Fitting an antibody to a bacterial PIN-like protein

The target, a bacterial DUF5615 family PIN-like protein, poses a problem of mixed chemistry. Across its helices and loops, basic and acidic side chains lie among prolines and leucines, so a charge that suits one neighbour may repel the next.

Target: MNFLVDAQLPRRMTGWLTDSGGDAIHTLDLPESNRTTDDQVIEVADREQRVIVTKDADFVDGHILHGRPARLC

Starting antibody Fv: VH: EVQLVESGGGLVQPGGSLRLSCAASGFSVSDDDVHWVRQAPGKGLEWVARILPSRGVTNYADSVKGRFTISADTSKNTAYLQMNSLRAEDTAVYYCARSDRSKHGLPFDYWGQGTLVTVSS VL: DIQMTQSPSSLSASVGDRVTITCRASQDIYDELAWYQQKPGKAPKLLIYSASTLESGVPSRFSGSGSGTDFTLTISSLQPEDFATYYCQQLFGAPLTFGQGTKVEIK

Predicted structure:
Amino acid sequence: MNFLVDAQLPRRMTGWLTDSGGDAIHTLDLPESNRTTDDQVIEVADREQRVIVTKDADFVDGHILHGRPARLC
Amino acid sequence: EVQLVESGGGLVQPGGSLRLSCAASGFSVSDDDVHWVRQAPGKGLEWVARILPSRGVTNYADSVKGRFTISADTSKNTAYLQMNSLRAEDTAVYYCARSDRSKHGLPFDYWGQGTLVTVSS
Amino acid sequence: DIQMTQSPSSLSASVGDRVTITCRASQDIYDELAWYQQKPGKAPKLLIYSASTLESGVPSRFSGSGSGTDFTLTISSLQPEDFATYYCQQLFGAPLTFGQGTKVEIK
Repeated sequence: MNFLVDAQLPRRMTGWLTDSGGDAIHTLDLPESNRTTDDQVIEVADREQRVIVTKDADFVDGHILHGRPARLC
Repeated sequence: EVQLVESGGGLVQPGGSLRLSCAASGFSVSDDDVHWVRQAPGKGLEWVARILPSRGVTNYADSVKGRFTISADTSKNTAYLQMNSLRAEDTAVYYCARSDRSKHGLPFDYWGQGTLVTVSS
Repeated sequence: DIQMTQSPSSLSASVGDRVTITCRASQDIYDELAWYQQKPGKAPKLLIYSASTLESGVPSRFSGSGSGTDFTLTISSLQPEDFATYYCQQLFGAPLTFGQGTKVEIK
């Protein structure tokens, strides 16, 4: 399972997720880094088939109302 | 053993350009982050730029954005800093450093010895 | 941008002293902080990463602690080779800012 960790969570989570047998990147690894918008995070996650790891309610609301991102954790 | 060697520093007039090189050995620049950090004479450390070649990502300090470009040539295992429109406040020793992506937090675990850039009329 | 403020800017100490240097982040950076040692004319050297993890080959008299916004580097018994300038750096978000440094001088 492949993950994209939101900018508000620590980069060390990518290590934890990778240790559990997945692949993980952090929002800091994206072109806009910690300035990446929620829409850009969703677009990357859907394009690369990654589950977004977040504590941000706006991602949850978007998933429920619009089905994007396709995978949320 | 991991090594980083900077070159290309020198004396340049304000408004001029220089290209710094960071030749890496003991690791592939395509696998890690490479950074430039500068230190003005008698001053502290200032992060300047980052490249993550595996994803094509670059980041810059606001003080250099639009003037400096970081790049990498993976076939030469070398990172570069193209510095344009140089100013007196760009005078510093420029270090390149590696972030080891296998370490949590991506600390700068290896540094070069630095190359001096002097911007003076 | 995340600002990193070190205290003190300089200190004088004797061999054998316990030395404490602090670093404060302007926002929560979790444990994503590193400490470096720099001697005159030399590149910085990594001491501590992830706030408290000792880099390989670094003497055990160095330790780091803290999380969130407040961090401490401690040298339990200062040695002659420890007289240097110490920097903290946050690695949570770009720009990857350093503290202004703490110079440790021999008394």

All structures and all verdicts on binding here are computed, not measured. Numbering is sequential along each chain. Antibody residues are labelled heavy-chain or light-chain; unlabelled ones are the target's. Each mutant is compared with the template, the best design so far.

The starting antibody has no reliable pose, so its contacts are unknown. What does heavy-chain G105R + L106Y with light-chain L91K + G93R do?

Prediction: The mutant comes out behind. It also lacks a reliable pose, so contacts cannot explain why.

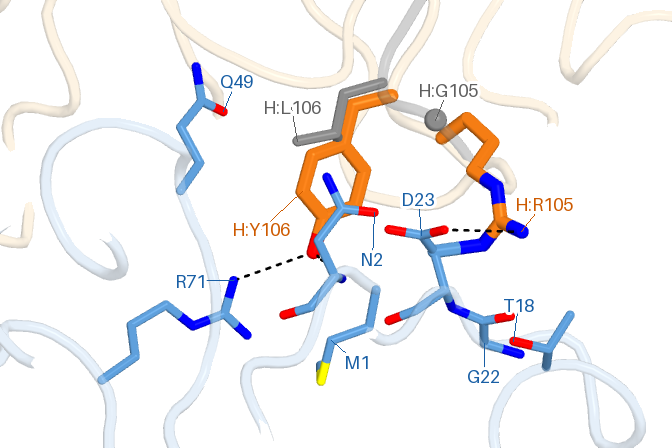
Heavy-chain G105R + L106Y near Thr18, Asp23 and Gln49, with the old binder laid onto the new pose, old side chains gray, new ones orange and target residues blue. Throughout, dashed lines are the polar contacts of just the one model drawn; some don't hold up in repeat predictions, and the text doesn't count them.

From the same unsettled start, what about light-chain G93H + A94I in CDR-L3?

Prediction: Binding is predicted to improve, making this the template. The histidine hydrogen-bonds to the Ala7 backbone and meets Asn34, while the isoleucine rests on Ser33 and bonds through its backbone to Asn34. Together they probably anchor the loop.

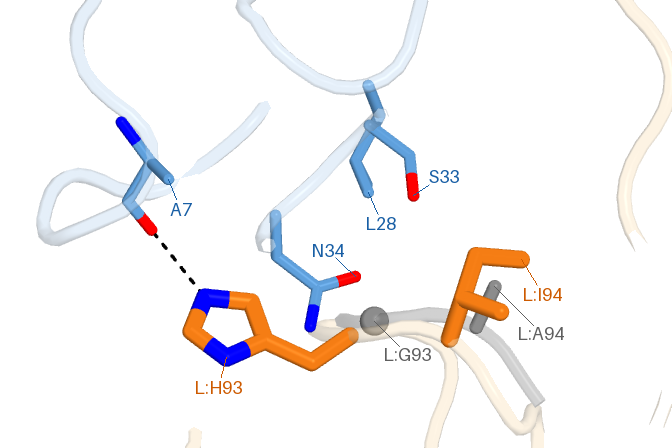
Light-chain G93H + A94I with Ala7, Ser33 and Asn34.

Heavy-chain Arg55, in CDR-H2, contacts Asp29 and pairs with Glu48, but lies near the target's Arg50. How does R55S fare?

Prediction: It comes out ahead and is kept. Serine makes no lasting contact, and neighbouring contacts rearrange. Relief of repulsion may contribute, though a salt bridge goes too.

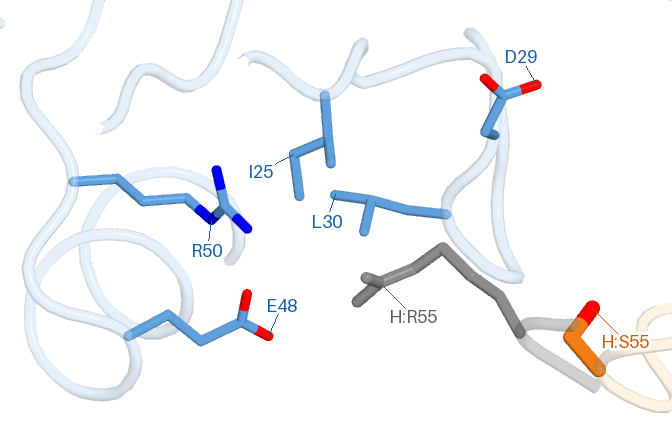
Heavy-chain R55S with Asp29, Glu48 and Arg50.

Neither heavy-chain Pro107 (CDR-H3) nor light-chain Ser52 (CDR-L2) holds the target. What follows from heavy-chain P107E with light-chain S52D?

Prediction: The pair is predicted to improve binding, and both are carried forward. The glutamate forms a salt bridge with Arg12, while the aspartate finds no partner. That bridge is the likelier cause, though neither substitution is tested alone.

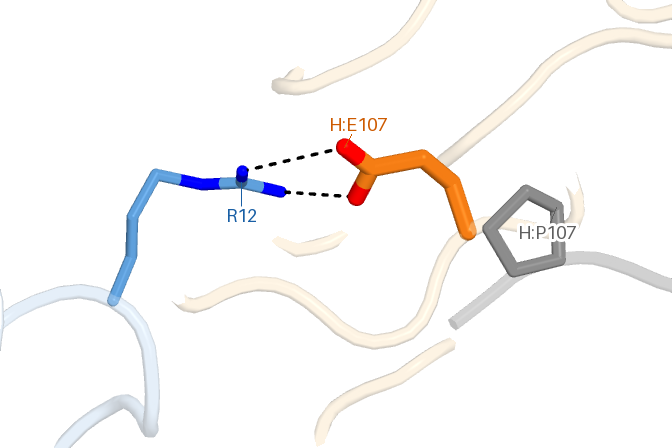
Heavy-chain P107E with Arg12.

Heavy-chain Gly105 only brushes Arg12. What happens with G105S?

Prediction: The mutant falls behind. Serine grazes Arg11, and the backbones of heavy-chain Lys103 and His104 lose hydrogen bonds to Arg12 and Arg11. CDR-H3 may need glycine's flexibility to fit here.

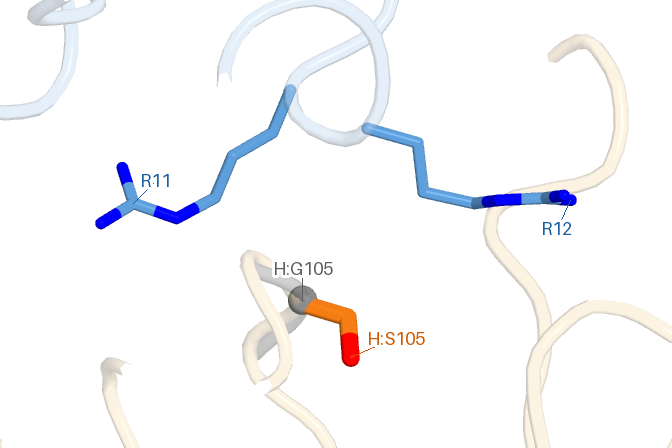
Heavy-chain G105S with Arg11 and Arg12.

Light-chain Tyr30, in CDR-L1, lies on Pro10 and hydrogen-bonds to Lys55 and the Gln8 backbone. What if light-chain Y30F joins heavy-chain G105Q, at the glycine beside Arg12?

Prediction: Modelled binding is greatly impaired. Phenylalanine keeps Pro10 but, lacking a hydroxyl, loses both bonds. Glutamine reaches Arg12, yet the same CDR-H3 backbone bonds vanish. Both losses probably matter.

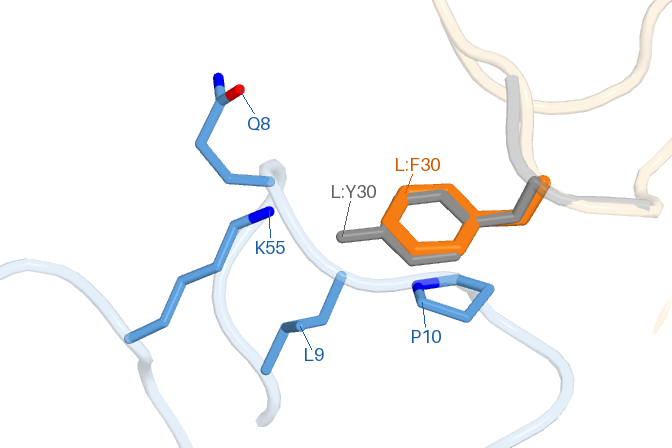
Light-chain Y30F with Gln8, Pro10 and Lys55.

Heavy-chain Val57 nestles against Asp29, Leu30 and Pro31. How does the longer side chain of V57L compare?

Prediction: It is predicted to impair binding. Leucine misses Leu30, and heavy-chain Leu52 loses Asp29, suggesting that compact valine fits this loop better.

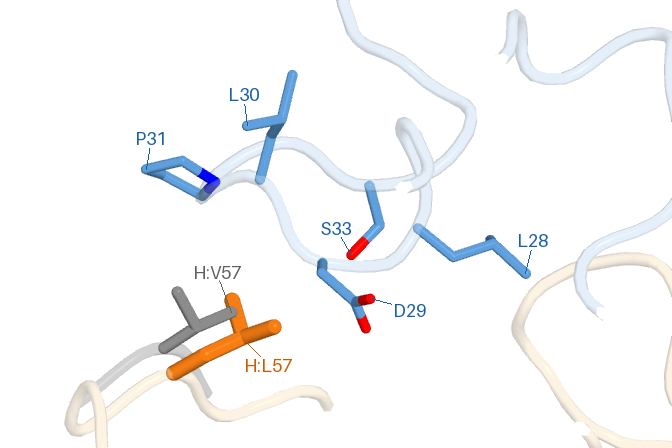
Heavy-chain V57L with Asp29, Leu30 and Pro31.

Heavy-chain Arg101 pairs with Asp29 while sitting near Arg11; light-chain His93 holds Ala7 and Asn34. What comes of heavy-chain R101P with light-chain H93S?

Prediction: This mutant comes out behind. Proline makes no stable contact, and serine, probably too short, loses the Ala7 bond and only skims Asn34. Either change could be responsible.

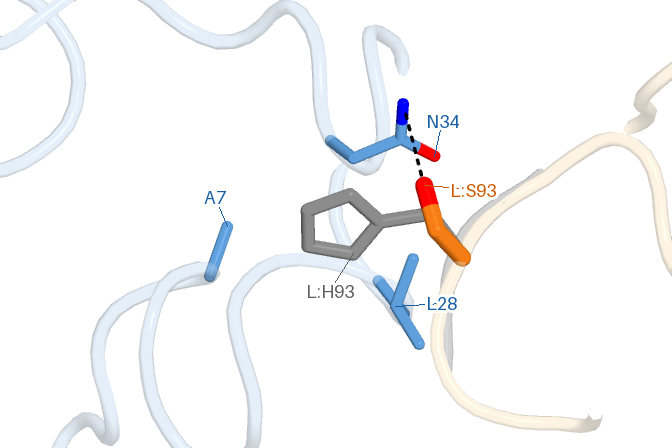
Light-chain H93S with Ala7 and Asn34.

Heavy-chain Leu52 touches Asp29, heavy-chain Lys103 bonds through its backbone to Arg12, and heavy-chain Leu106 leans on Arg11. Light-chain framework Tyr49 grazes Arg12. What about heavy-chain L52R + K103Y + L106E with light-chain Y49E?

Prediction: It falls far behind. The new arginine pairs with Asp29, but heavy-chain Arg50 loses that partner, and the backbone bond at heavy-chain 103 disappears. The light-chain glutamate touches nothing steadily. The heavy-chain glutamate still meets Arg11 but approaches Asp29, plausibly adding repulsion.

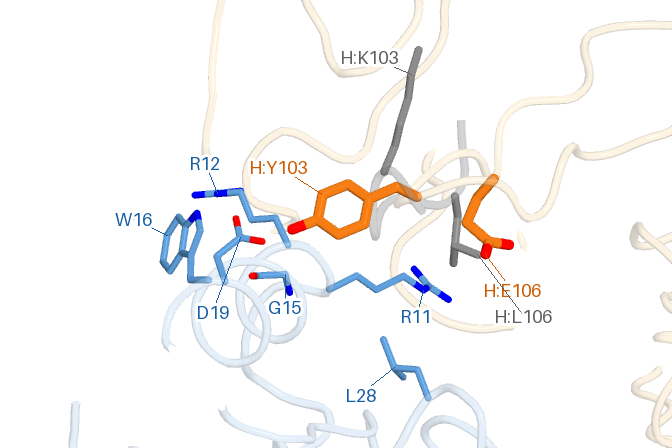
Heavy-chain K103Y + L106E with Arg11, Arg12 and Gly15.

Heavy-chain Ser55 has no partner, heavy-chain Asn59 skims Pro31 and Ser33, and heavy-chain His104 bonds to and covers the helix at Arg11, Arg12, Thr14 and Gly15. Light-chain Ile94 bonds to Asn34. How does heavy-chain S55R + N59F + H104Y with light-chain I94F fare?

Prediction: It comes out ahead and becomes the template. The heavy-chain phenylalanine spreads over Glu32, Ser33 and Arg35, the tyrosine reaches Thr18 while giving up Thr14, and the light-chain phenylalanine adds Leu28. Arginine regains Glu48 and meets Ile25, still near the target's Arg50. Broader aromatic packing may explain the gain; arginine, whose removal helped earlier, cannot be credited separately.

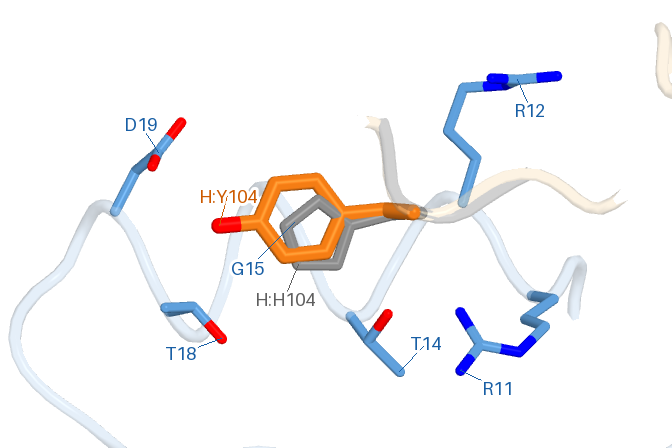
Heavy-chain H104Y with Arg11, Arg12, Gly15 and Thr18.

Heavy-chain Arg50 pairs with Asp29 and bonds to the Leu28 backbone, close to the like-charged Arg11. What does R50A do?

Prediction: Computed binding is impaired. Alanine reaches nothing, and heavy-chain Phe59 slips off Glu32 and Arg35. The arginine's bonds apparently outweigh the repulsion.

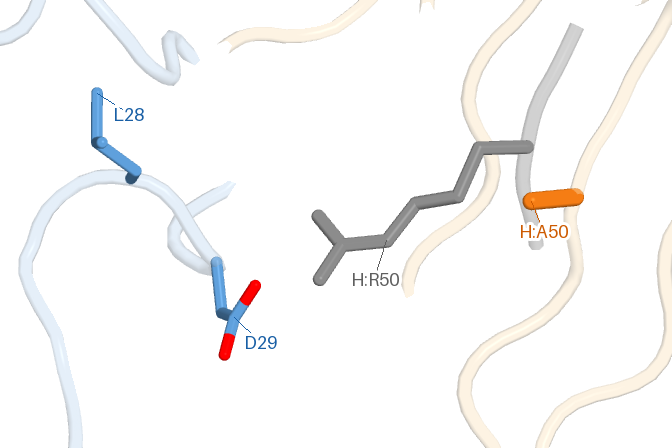
Heavy-chain R50A with Leu28 and Asp29.

Light-chain Glu32 touches Pro10, bonds to the backbones of Arg11 and Arg12, and pairs with Arg12. Heavy-chain Arg50 holds Leu28 and Asp29, while heavy-chain Gly105 and light-chain Tyr49 brush Arg12. What follows from heavy-chain R50L + G105Q with light-chain E32D + Y49D?

Prediction: A large impairment is expected. None of the new residues makes a firm contact. Aspartate at light-chain 32 keeps the charge but seems too short for glutamate's bonds, though both heavy-chain positions have also suffered when changed alone.

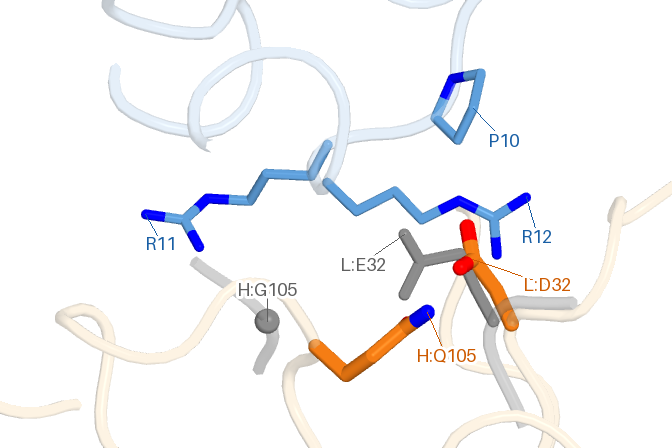
Light-chain E32D and heavy-chain G105Q with Pro10, Arg11 and Arg12.

Light-chain Glu32 grips the start of that helix, and light-chain His93 holds Ala7 and Asn34. What about light-chain E32Y + H93K?

Prediction: The mutant comes out far behind, with no reliable pose. Removing an acid and adding a base near an arginine-bearing surface is a plausible cause, but there are no contacts to confirm it.

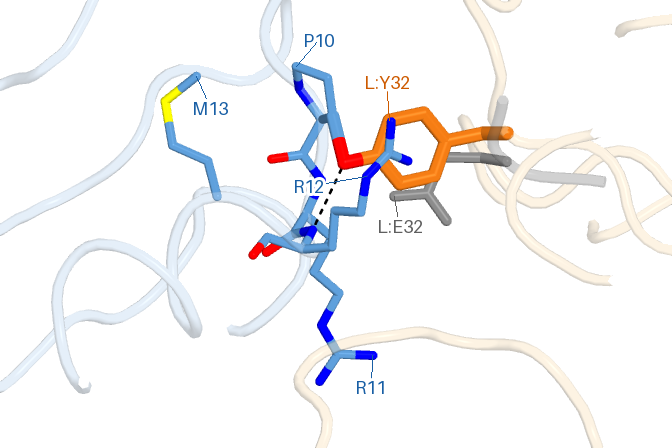
Light-chain E32Y with Pro10, Arg11 and Arg12.

Light-chain Ser50 hydrogen-bonds to Arg12; light-chain Phe94 touches Leu28 and bonds to Asn34. How does light-chain S50G + F94L compare?

Prediction: It comes out about level, and the template stays. Glycine loses the bond, while leucine trades Leu28 for Ser33 and keeps its backbone bond to Asn34. Neither original side chain appears essential.

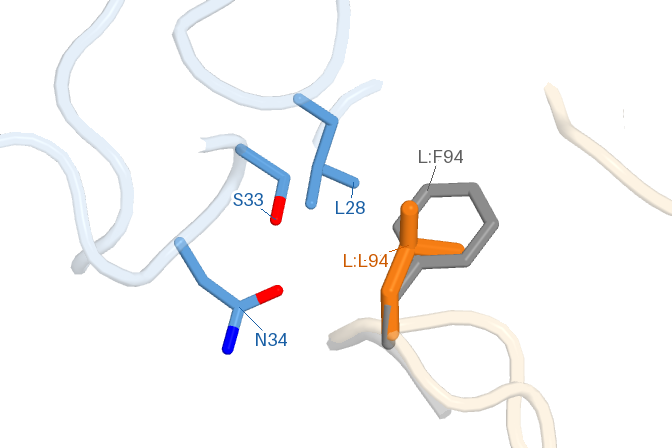
Light-chain F94L with Leu28, Ser33 and Asn34.

Heavy-chain Arg101 lies between Asp29 and Arg11, and heavy-chain Tyr104 covers Arg12, Gly15 and Thr18. What happens with heavy-chain R101Q + Y104F?

Prediction: Modelled binding is essentially unchanged, so neither is adopted. Glutamine exchanges a salt bridge and a repulsion for a hydrogen bond to Arg11, perhaps an even trade. Phenylalanine keeps the tyrosine's contacts, so the hydroxyl looks dispensable.

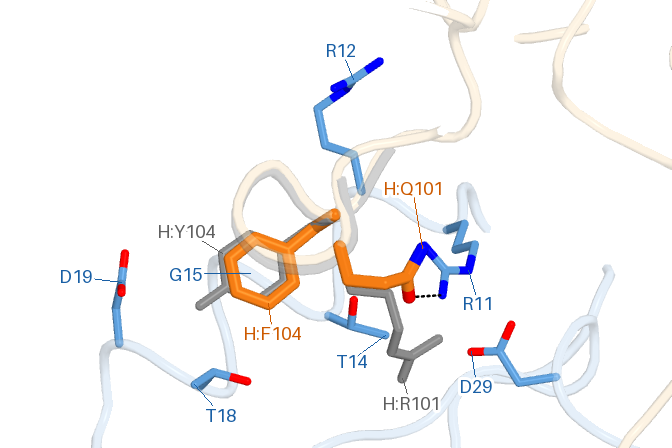
Heavy-chain R101Q + Y104F with Arg11, Arg12, Thr18 and Asp29.

With heavy-chain Arg101 still on Asp29 and light-chain Phe94 on Leu28, what does heavy-chain R101K with light-chain F94Y do?

Prediction: It is predicted to impair binding. Tyrosine keeps the old contacts and adds Ser33, but lysine finds no partner, and several CDR-H2 contacts shift. Charge alone may not suffice at heavy-chain 101, although the tyrosine could share the blame.

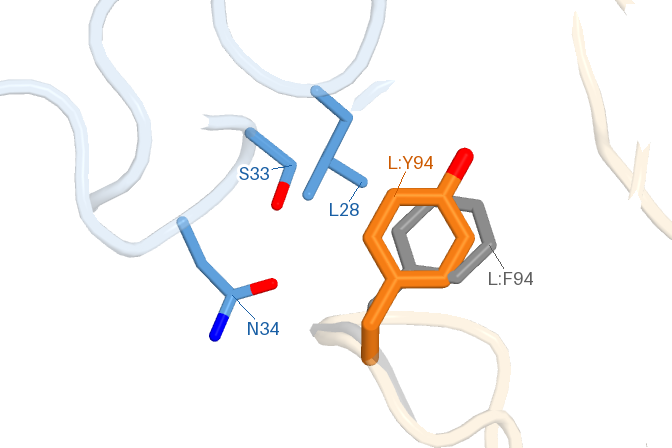
Light-chain F94Y with Leu28, Ser33 and Asn34.

Heavy-chain Gly105 grazes both Arg11 and Arg12. How does an acid fare there, in G105E?

Prediction: The mutant comes out behind. Glutamate lies against Arg12 without a salt bridge, and heavy-chain Lys103 and Tyr104 lose their backbone bonds. As with serine, a side chain seems to disturb the loop.

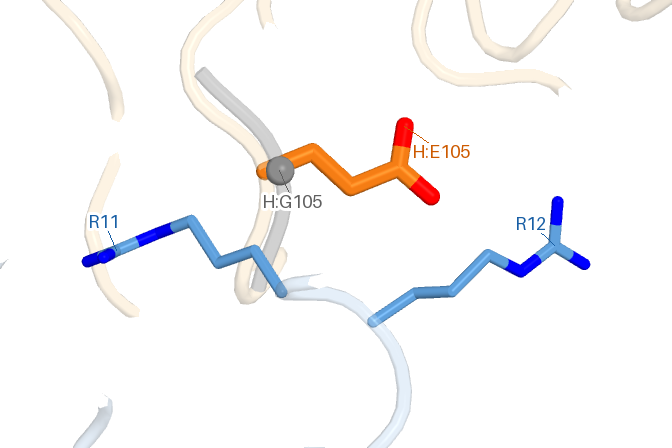
Heavy-chain G105E with Arg11 and Arg12.

Heavy-chain Arg55 meets Ile25 and Glu48, heavy-chain Phe59 covers Glu32, Ser33 and Arg35, and heavy-chain Tyr104 lies along the helix. Light-chain Phe92 covers Gln8, Leu9 and Pro10. What comes of heavy-chain R55W + F59W + Y104F with light-chain F92W?

Prediction: Binding is predicted to be much impaired. Heavy-chain Trp55 cannot pair with Glu48, and heavy-chain Trp59 shifts toward Asp29 and Leu30. The other two keep their contacts, but light-chain Tyr30 loses its Gln8 bond. The bulky tryptophans may crowd their neighbours.

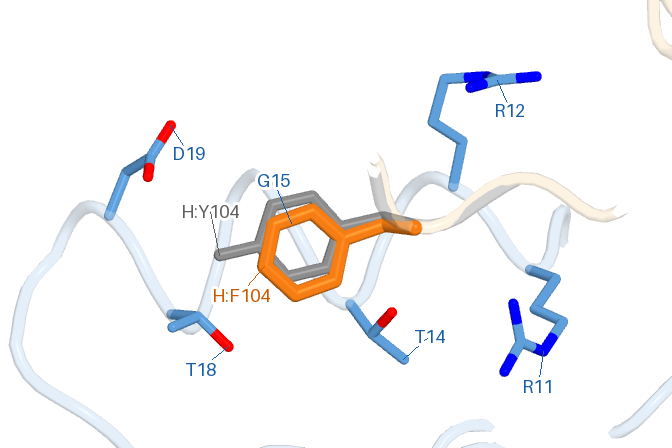
Heavy-chain Y104F with Arg12, Thr14, Gly15 and Thr18.

The best design overall carries heavy-chain N59F + H104Y + P107E and light-chain S52D + G93H + A94F, with heavy-chain Arg55 restored. It comes out far ahead of the start in the prediction, with a confidently modelled interface.

Final design: VH: EVQLVESGGGLVQPGGSLRLSCAASGFSVSDDDVHWVRQAPGKGLEWVARILPSRGVTFYADSVKGRFTISADTSKNTAYLQMNSLRAEDTAVYYCARSDRSKYGLEFDYWGQGTLVTVSS VL: DIQMTQSPSSLSASVGDRVTITCRASQDIYDELAWYQQKPGKAPKLLIYSADTLESGVPSRFSGSGSGTDFTLTISSLQPEDFATYYCQQLFHFPLTFGQGTKVEIK

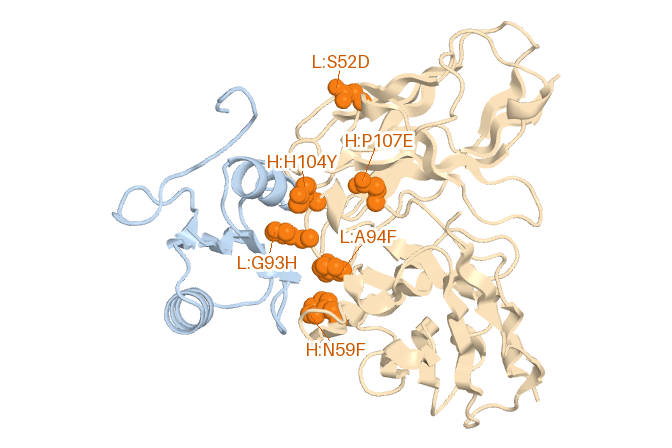
The final complex, target pale blue and antibody pale orange, with side chains that differ from the start as orange spheres.

The predictions favor glutamates at light-chain 32 and heavy-chain 107 to meet Arg12, and glycine at heavy-chain 105, which seems to preserve the neighbouring backbone bonds to the helix. Around Leu28 to Pro31, they favor arginine at heavy-chain 50 and compact valine at heavy-chain 57, with arginine or possibly glutamine at heavy-chain 101.

Rings supply much of the remaining modelled contact: light-chain Tyr30, with its hydroxyl, and light-chain Phe92 around Pro10; light-chain His93 at Ala7; heavy-chain Phe59 around Ser33; and tyrosine or phenylalanine at heavy-chain 104. Light-chain 94 accepts several hydrophobic side chains while its backbone holds Asn34. The predictions argue against any of the side chains tried at heavy-chain 105, against stripping away the polar anchors, and against introducing several tryptophans at once.